Nanobody substitutions at a helical surface of a STAS/SEC14 domain-containing protein

The surface covered by this nanobody is mostly helical, with adjoining loop residues, and mixes charged side chains with nonpolar ones. It belongs to a STAS/SEC14 domain-containing protein from a candidate division Zixibacteria bacterium. All structures and binding effects described here are computed estimates, plausible but never measured.

Target sequence, possibly a single domain of the protein: MSGWHLEYSIDVDPEIRVVYEKIFGVWRISTAESFVKDYEVEVASLIKKPWARLCDLTNWKTAYPEVVDIIGQHLVWCKEHNMVWSVNVINNPVTYGQLQRMFDKGGTRKISKTFRTRSEADQFLREKGFAKKSSTTPWG

Starting nanobody: EVQLVESGGGLVQAGGSLGLSCSASGLTFRAFRMGWYRQAPGKQREFVARIWYFGYKEYADTVKGRFTISRDNAKNTVYLQMNSLKPEDTAVYYCSSMLSVDNLYWGQGTLVTVSS

Here is the predicted structure of the unmutated complex.
Amino acid sequence: MSGWHLEYSIDVDPEIRVVYEKIFGVWRISTAESFVKDYEVEVASLIKKPWARLCDLTNWKTAYPEVVDIIGQHLVWCKEHNMVWSVNVINNPVTYGQLQRMFDKGGTRKISKTFRTRSEADQFLREKGFAKKSSTTPWG
Amino acid sequence: EVQLVESGGGLVQAGGSLGLSCSASGLTFRAFRMGWYRQAPGKQREFVARIWYFGYKEYADTVKGRFTISRDNAKNTVYLQMNSLKPEDTAVYYCSSMLSVDNLYWGQGTLVTVSS
Repeated sequence: MSGWHLEYSIDVDPEIRVVYEKIFGVWRISTAESFVKDYEVEVASLIKKPWARLCDLTNWKTAYPEVVDIIGQHLVWCKEHNMVWSVNVINNPVTYGQLQRMFDKGGTRKISKTFRTRSEADQFLREKGFAKKSSTTPWG
Repeated sequence: EVQLVESGGGLVQAGGSLGLSCSASGLTFRAFRMGWYRQAPGKQREFVARIWYFGYKEYADTVKGRFTISRDNAKNTVYLQMNSLKPEDTAVYYCSSMLSVDNLYWGQGTLVTVSS
């Protein structure tokens, strides 16, 4: 029962240096405030070197206008702390417009990529060097 | 319309302390990064301190450990507490608000003079 109320998840892969985000439902200012506080803690080990985000927005319905401002500020913070790619999975034209405004406010449009599928987003990041290093295979 | 009004500037002896404040109006204050910059005569405006909406703080190396930025979202006010002041801290101090990366607002500034 408790898990169905979550409006986001943040999962960090420190080896690949990608932050995986899933965004759900309708976001209020308090949702955004909680998210960015959690985010700062989760990414603390990454911010000194290049990292990327991959955000699944396929279950995001909308956000209140103040959320657009907070997420724009968040994207500026991420960019100033070595985020080099902002990759988004989105297939809803209504939320796409809000996302574009967030890119503009954050100054991240040049490093923001949108895809309709997770597979495309993963491939993009792999091509940019954000992939599991092949395990070193000792002879044998 | 966004307005930022600084206060608290004045003359202070080296080693002393001074507190600046900045009242903001015309914005949803709690959502925005606030900051302080300063400009000494003949020099470019330089970063002093900033505080993000979620409370994350950043300082210029030259003031770290001596200056403290804070905010009171209920009063729409950002503060700069300046301790252990030096003559090189003499400048006009400006409050700033970043509404977006391309949309910065500035106050009129308040003069701080630190005498030796």

Numbering runs sequentially along each chain, without an antibody scheme. Every substitution is in the nanobody, and each variant is made from and compared with the current lead, initially the starting design.

R50→F, in CDR2, is predicted to diminish binding sharply. The arginine only grazes target E80, yet the variant has no reliable docked position. The loss of a positive charge near that glutamate may matter more than the slight contact suggests.

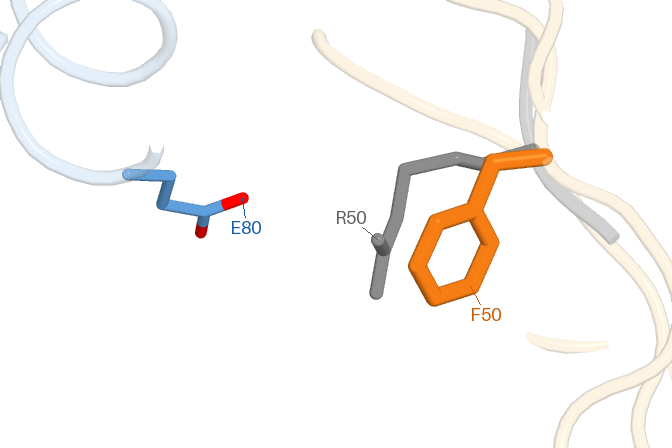
R50→F beside target E80, with the old side chain in gray, the new one in orange and target residues in blue. Dashes in these pictures mark polar contacts in a single prediction; the text counts only contacts that most of the models share.

R33→T, in CDR1, is disfavored by the calculation. R33 forms a salt bridge with target E80 and a backbone hydrogen bond with target Q73. Threonine is too short and uncharged to replace the bridge, which may be why the complex becomes uncertain.

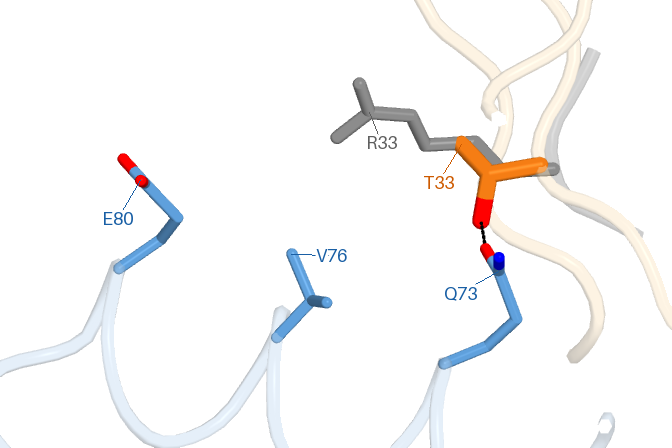
R33→T with target Q73, V76 and E80.

With V101→R in CDR3, predicted affinity is much lower. The valine lies against target G106 and G107 and makes a main-chain hydrogen bond with target K105. No dependable arrangement emerges for arginine, which may be too long and charged for this close approach.

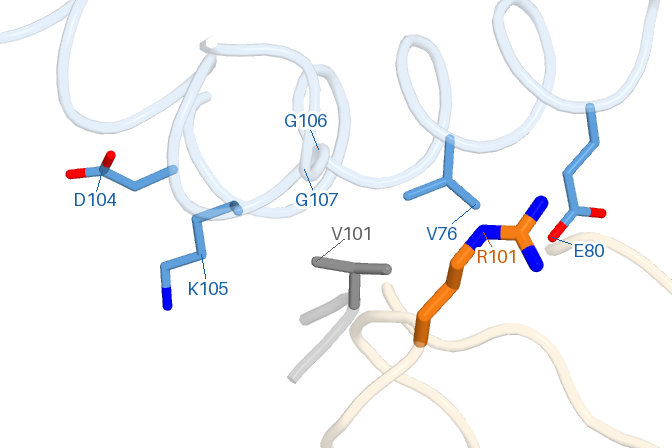
V101→R with target D104, K105, G106 and G107.

The calculation strongly disfavors R30→L in CDR1. R30 rests on target I29 and pairs with target E33. Leucine could offer nonpolar contact but no salt bridge, and the nanobody can no longer be placed with confidence.

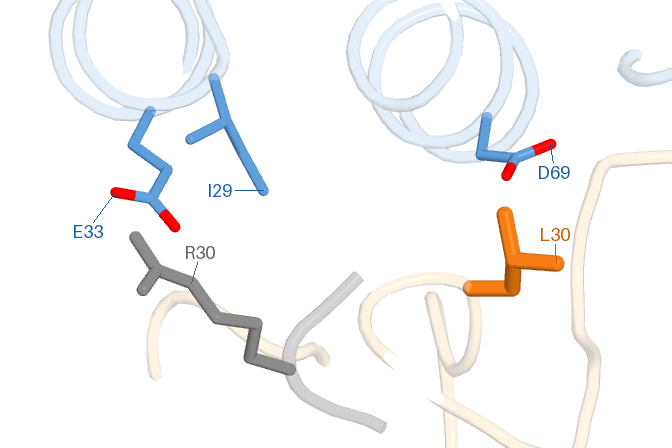
R30→L, overlaid on the earlier design's pose, with target I29, E33 and D69.

A31→F, in CDR1, is predicted to boost binding. Alanine scarcely reaches target D69, I70 and Q73, whereas the ring settles against target I29, E66 and I70, apparently covering underused nonpolar surface. Nanobody L99 also gains contact with target D69 and a backbone hydrogen bond to Q73, although nanobody F32 leaves Q73. This variant becomes the current lead.

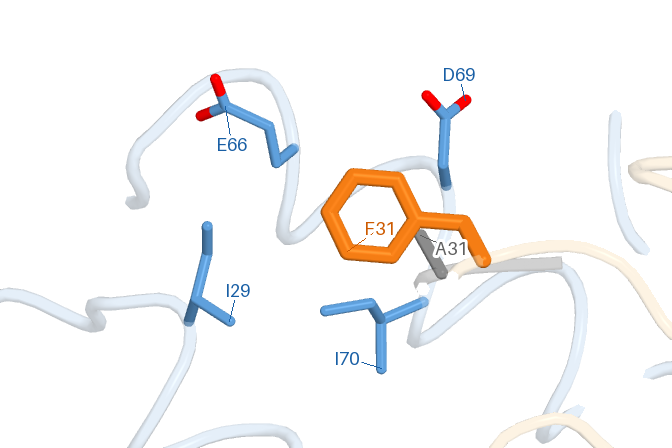
A31→F with target I29, E66, D69 and I70.

Predicted affinity is far lower with R30→E. A negative charge replaces the partner of target E33, and the binding geometry is unresolved. Together with the leucine result, this suggests that the position needs its positive charge.

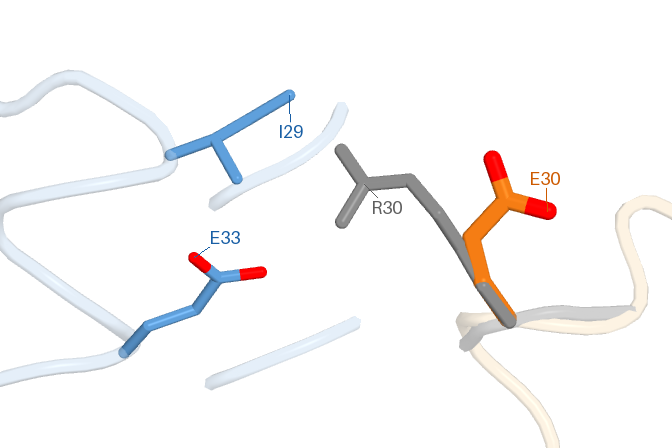
R30→E, overlaid on the earlier design's pose, with target I29 and E33.

F31→L leaves predicted affinity about the same. Leucine keeps the contact with target I70 and gives up I29 and E66, while the position gains a backbone hydrogen bond to target Q73. An aromatic ring therefore seems unnecessary, though the current lead retains F31.

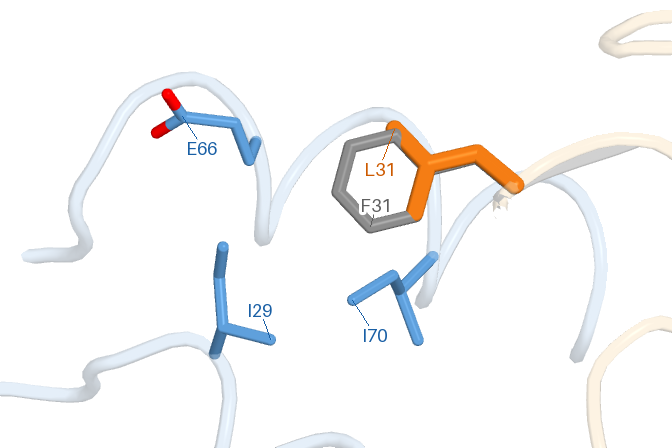
F31→L with target I29, E66 and I70.

Combining R33→Y with Y56→N in CDR2 is predicted to diminish binding greatly. The pair removes the salt bridge to target E80 and a ring lying against target E40, W77 and H81. No convincing complex results, and the two effects cannot be separated.

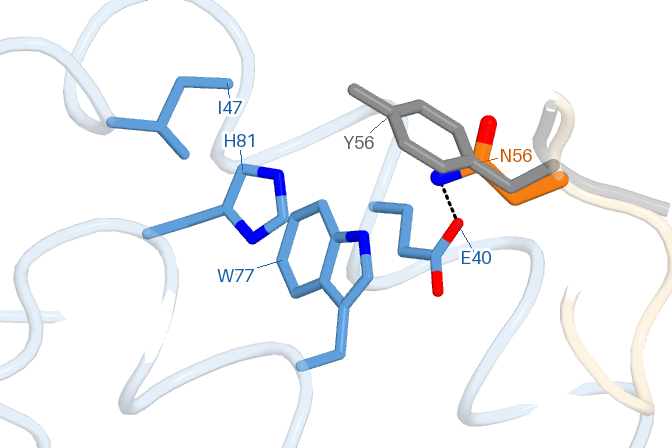
Y56→N with target E40, W77 and H81.

E58→T in CDR2 together with S100→Y in CDR3 is heavily disfavored by the calculation. E58 hydrogen-bonds to target H81 despite sitting near the like-charged E80, and S100 lies against target K105. The variant's placement is uncertain; the lost hydrogen bond, the added bulk or both could be responsible.

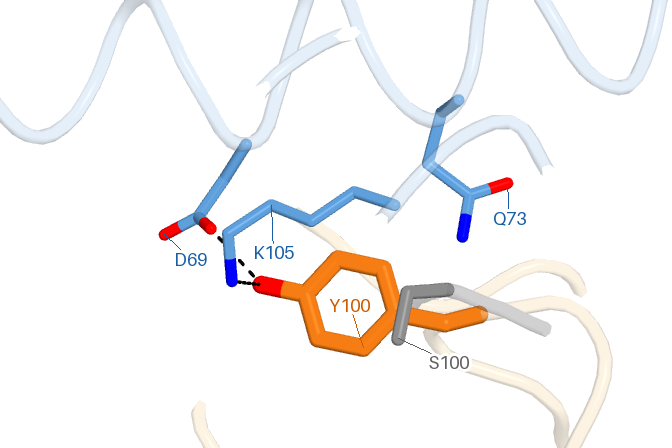
S100→Y with target D69, Q73 and K105.

W52→I, in CDR2, gives lower predicted affinity. Tryptophan spans target Q73, V76, W77 and E80, while isoleucine maintains no consistent contact. Nanobody F54 and Y56 also leave target W77, and nanobody Y53 and F54 pick up target E33, suggesting that the broad indole holds the loop in place.

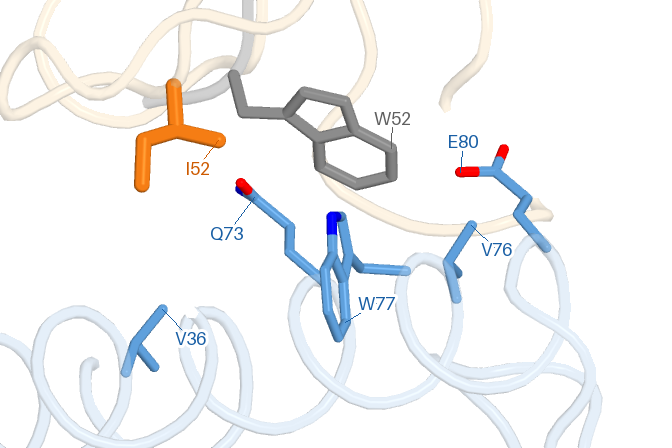
W52→I with target Q73, V76, W77 and E80.

The CDR2 pair F54→A and Y56→S is favored by the calculation. F54 lies against target V36, K37, E40 and W77, and Y56 against E40, W77 and H81. Afterward, alanine merely brushes E40 and serine hydrogen-bonds to it. Nanobody W52 gains target H81 and nanobody F32 gains target D69 and Q73, though Y53 and L99 lose some contact. Smaller residues may let their neighbors seat better, but neither substitution can be credited alone. Both enter the current lead.

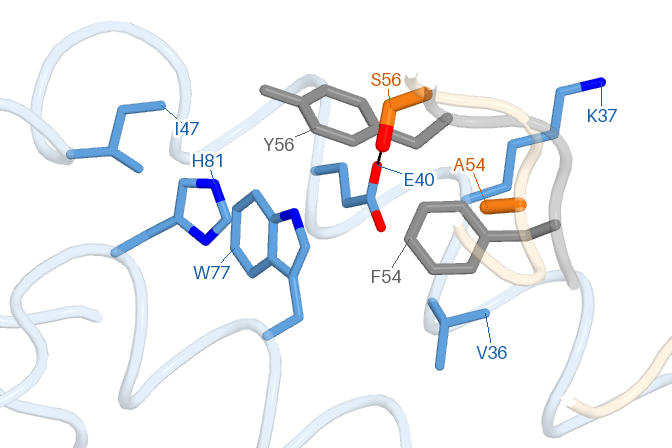
F54→A and Y56→S with target V36, K37, E40, W77 and H81.

F31→Y is predicted to diminish binding. Both rings touch target I29, E66 and I70, so these contacts do not explain the difference. The hydroxyl may suit a largely nonpolar site poorly, and nanobody Y53 also shifts from target Q73 and H74 toward E33 and I70.

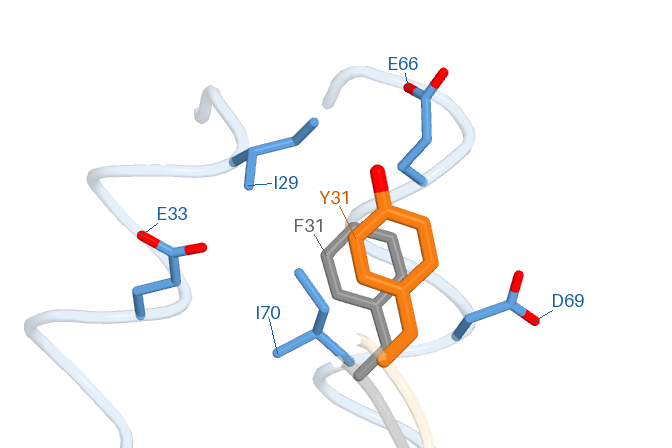
F31→Y with target I29, E66 and I70.

When R30→L is paired with S100→D, predicted affinity is much lower. Aspartate gains a salt bridge with target K105, but position 30 loses its bridge to target E33 and makes no lasting contact. Nanobody F32 also leaves target D69, and Y53 leaves V36 and Q73. The earlier R30→L result makes that substitution a likely cause, leaving the aspartate's own effect unknown.

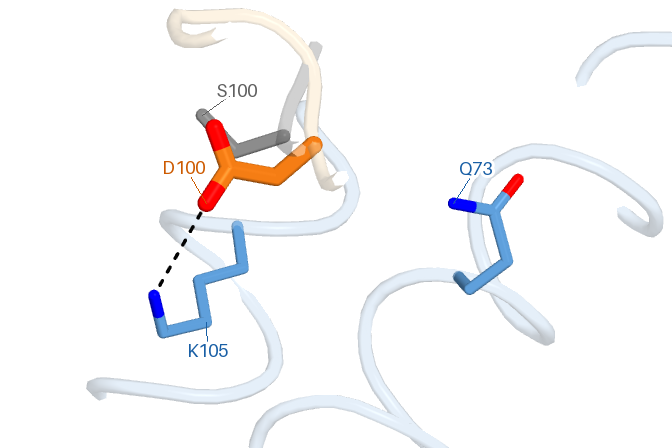
S100→D with target Q73 and K105.

The calculation disfavors S100→A. Alanine still touches target K105, but nanobody F32 loses target D69 and Q73 as other contacts rearrange. The serine hydroxyl may help shape the loop, although the contacts do not establish this.

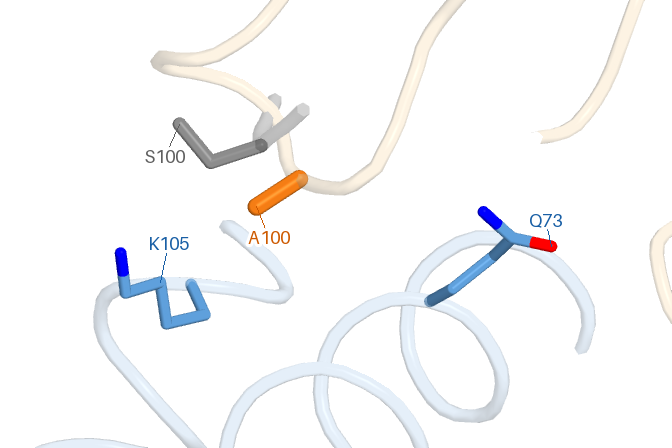
S100→A with target Q73 and K105.

For F32→L in CDR1, predicted affinity is lower. The ring covers target D69 and Q73, whereas leucine hardly reaches Q73, and nanobody Y53 loses target Q73 and H74. A broad, flat side chain seems to fit this part of the helix better.

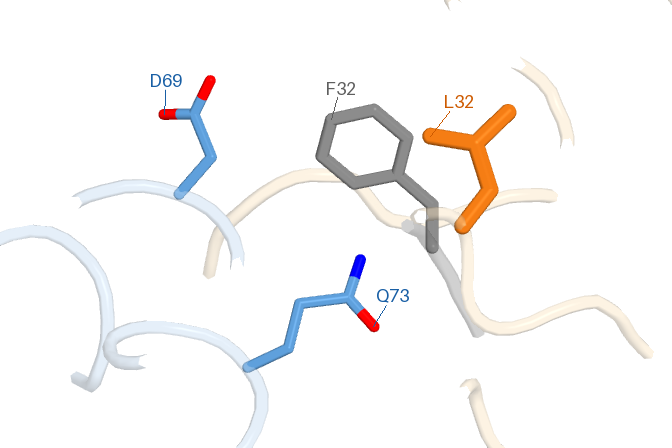
F32→L with target D69 and Q73.

Y53→L, in CDR2, is predicted to boost binding. Tyrosine contacts target V36, Q73, H74 and W77 and hydrogen-bonds to E40; leucine keeps only V36 and Q73. The contacts alone do not account for the gain, though a compact nonpolar side chain may fit more easily between the helices. The current lead now carries L53.

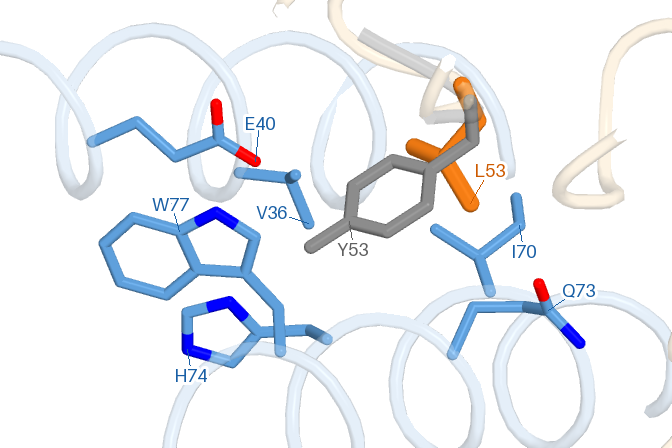
Y53→L with target V36, E40, Q73, H74 and W77.

S100→R is disfavored by the calculation. Serine sits against target K105, while arginine makes only glancing contact, and neighboring nanobody V101 loses both its packing and its main-chain hydrogen bond with K105. Bulk and charge repulsion may push the loop away.

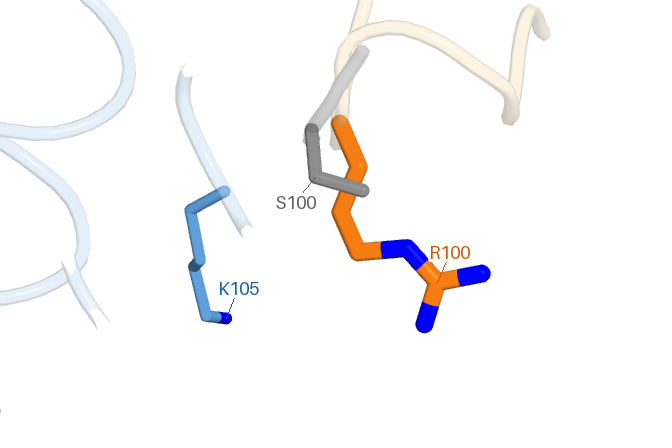
S100→R with target K105.

L99→F with S100→N, both in CDR3, is predicted to diminish binding severely. Position 99 keeps its backbone hydrogen bond to target Q73, and position 100 still touches target K105. However, nanobody F32 loses target D69 and Q73, and nanobody L53 trades target V36 for I70. The larger residues may displace the other loops, but their individual roles are unresolved.

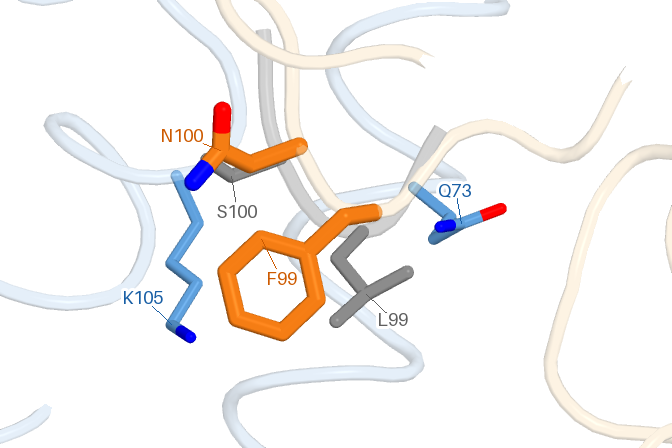
L99→F and S100→N with target Q73 and K105.

The best design overall carries A31→F, Y53→L, F54→A and Y56→S. Its predicted affinity is far higher than that of the starting nanobody, and its interface is modelled with confidence.

Final nanobody: EVQLVESGGGLVQAGGSLGLSCSASGLTFRFFRMGWYRQAPGKQREFVARIWLAGSKEYADTVKGRFTISRDNAKNTVYLQMNSLKPEDTAVYYCSSMLSVDNLYWGQGTLVTVSS

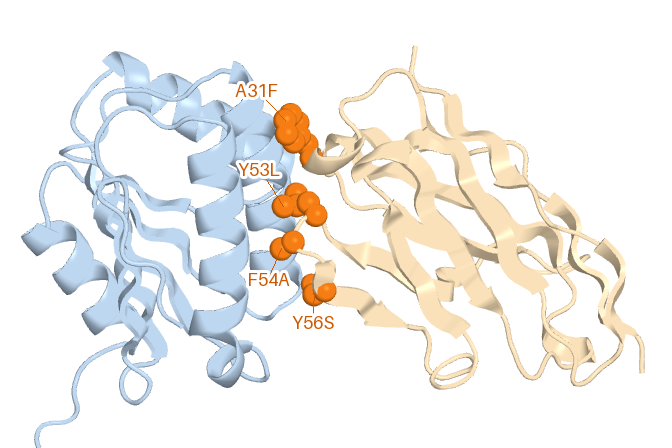
The final complex, with the target in pale blue, the nanobody in pale orange and side chains that differ from the start as orange spheres.

For this target, the predictions favor positive partners for its glutamates: nanobody R30 for target E33, and nanobody R33 and R50 for target E80, all salt-bridged in the final model. They also favor a sizable nonpolar residue, phenylalanine or leucine, at position 31 against target I70, the F32 ring over target D69 and Q73, and W52 across target V76, W77, E80 and H81. The rest of CDR2 does better with less bulk, using leucine at 53 and the alanine and serine pair at 54 and 56.

In CDR3, the favored arrangement keeps backbone hydrogen bonds from M98 and L99 to target Q73, serine at 100, and V101 against target K105 to G107. The calculations argue against replacing the interface arginines, shrinking F32 or W52, adding a hydroxyl to F31, or putting alanine at 100 or arginine at 100 or 101. Extra contacts alone are no assurance of higher predicted affinity.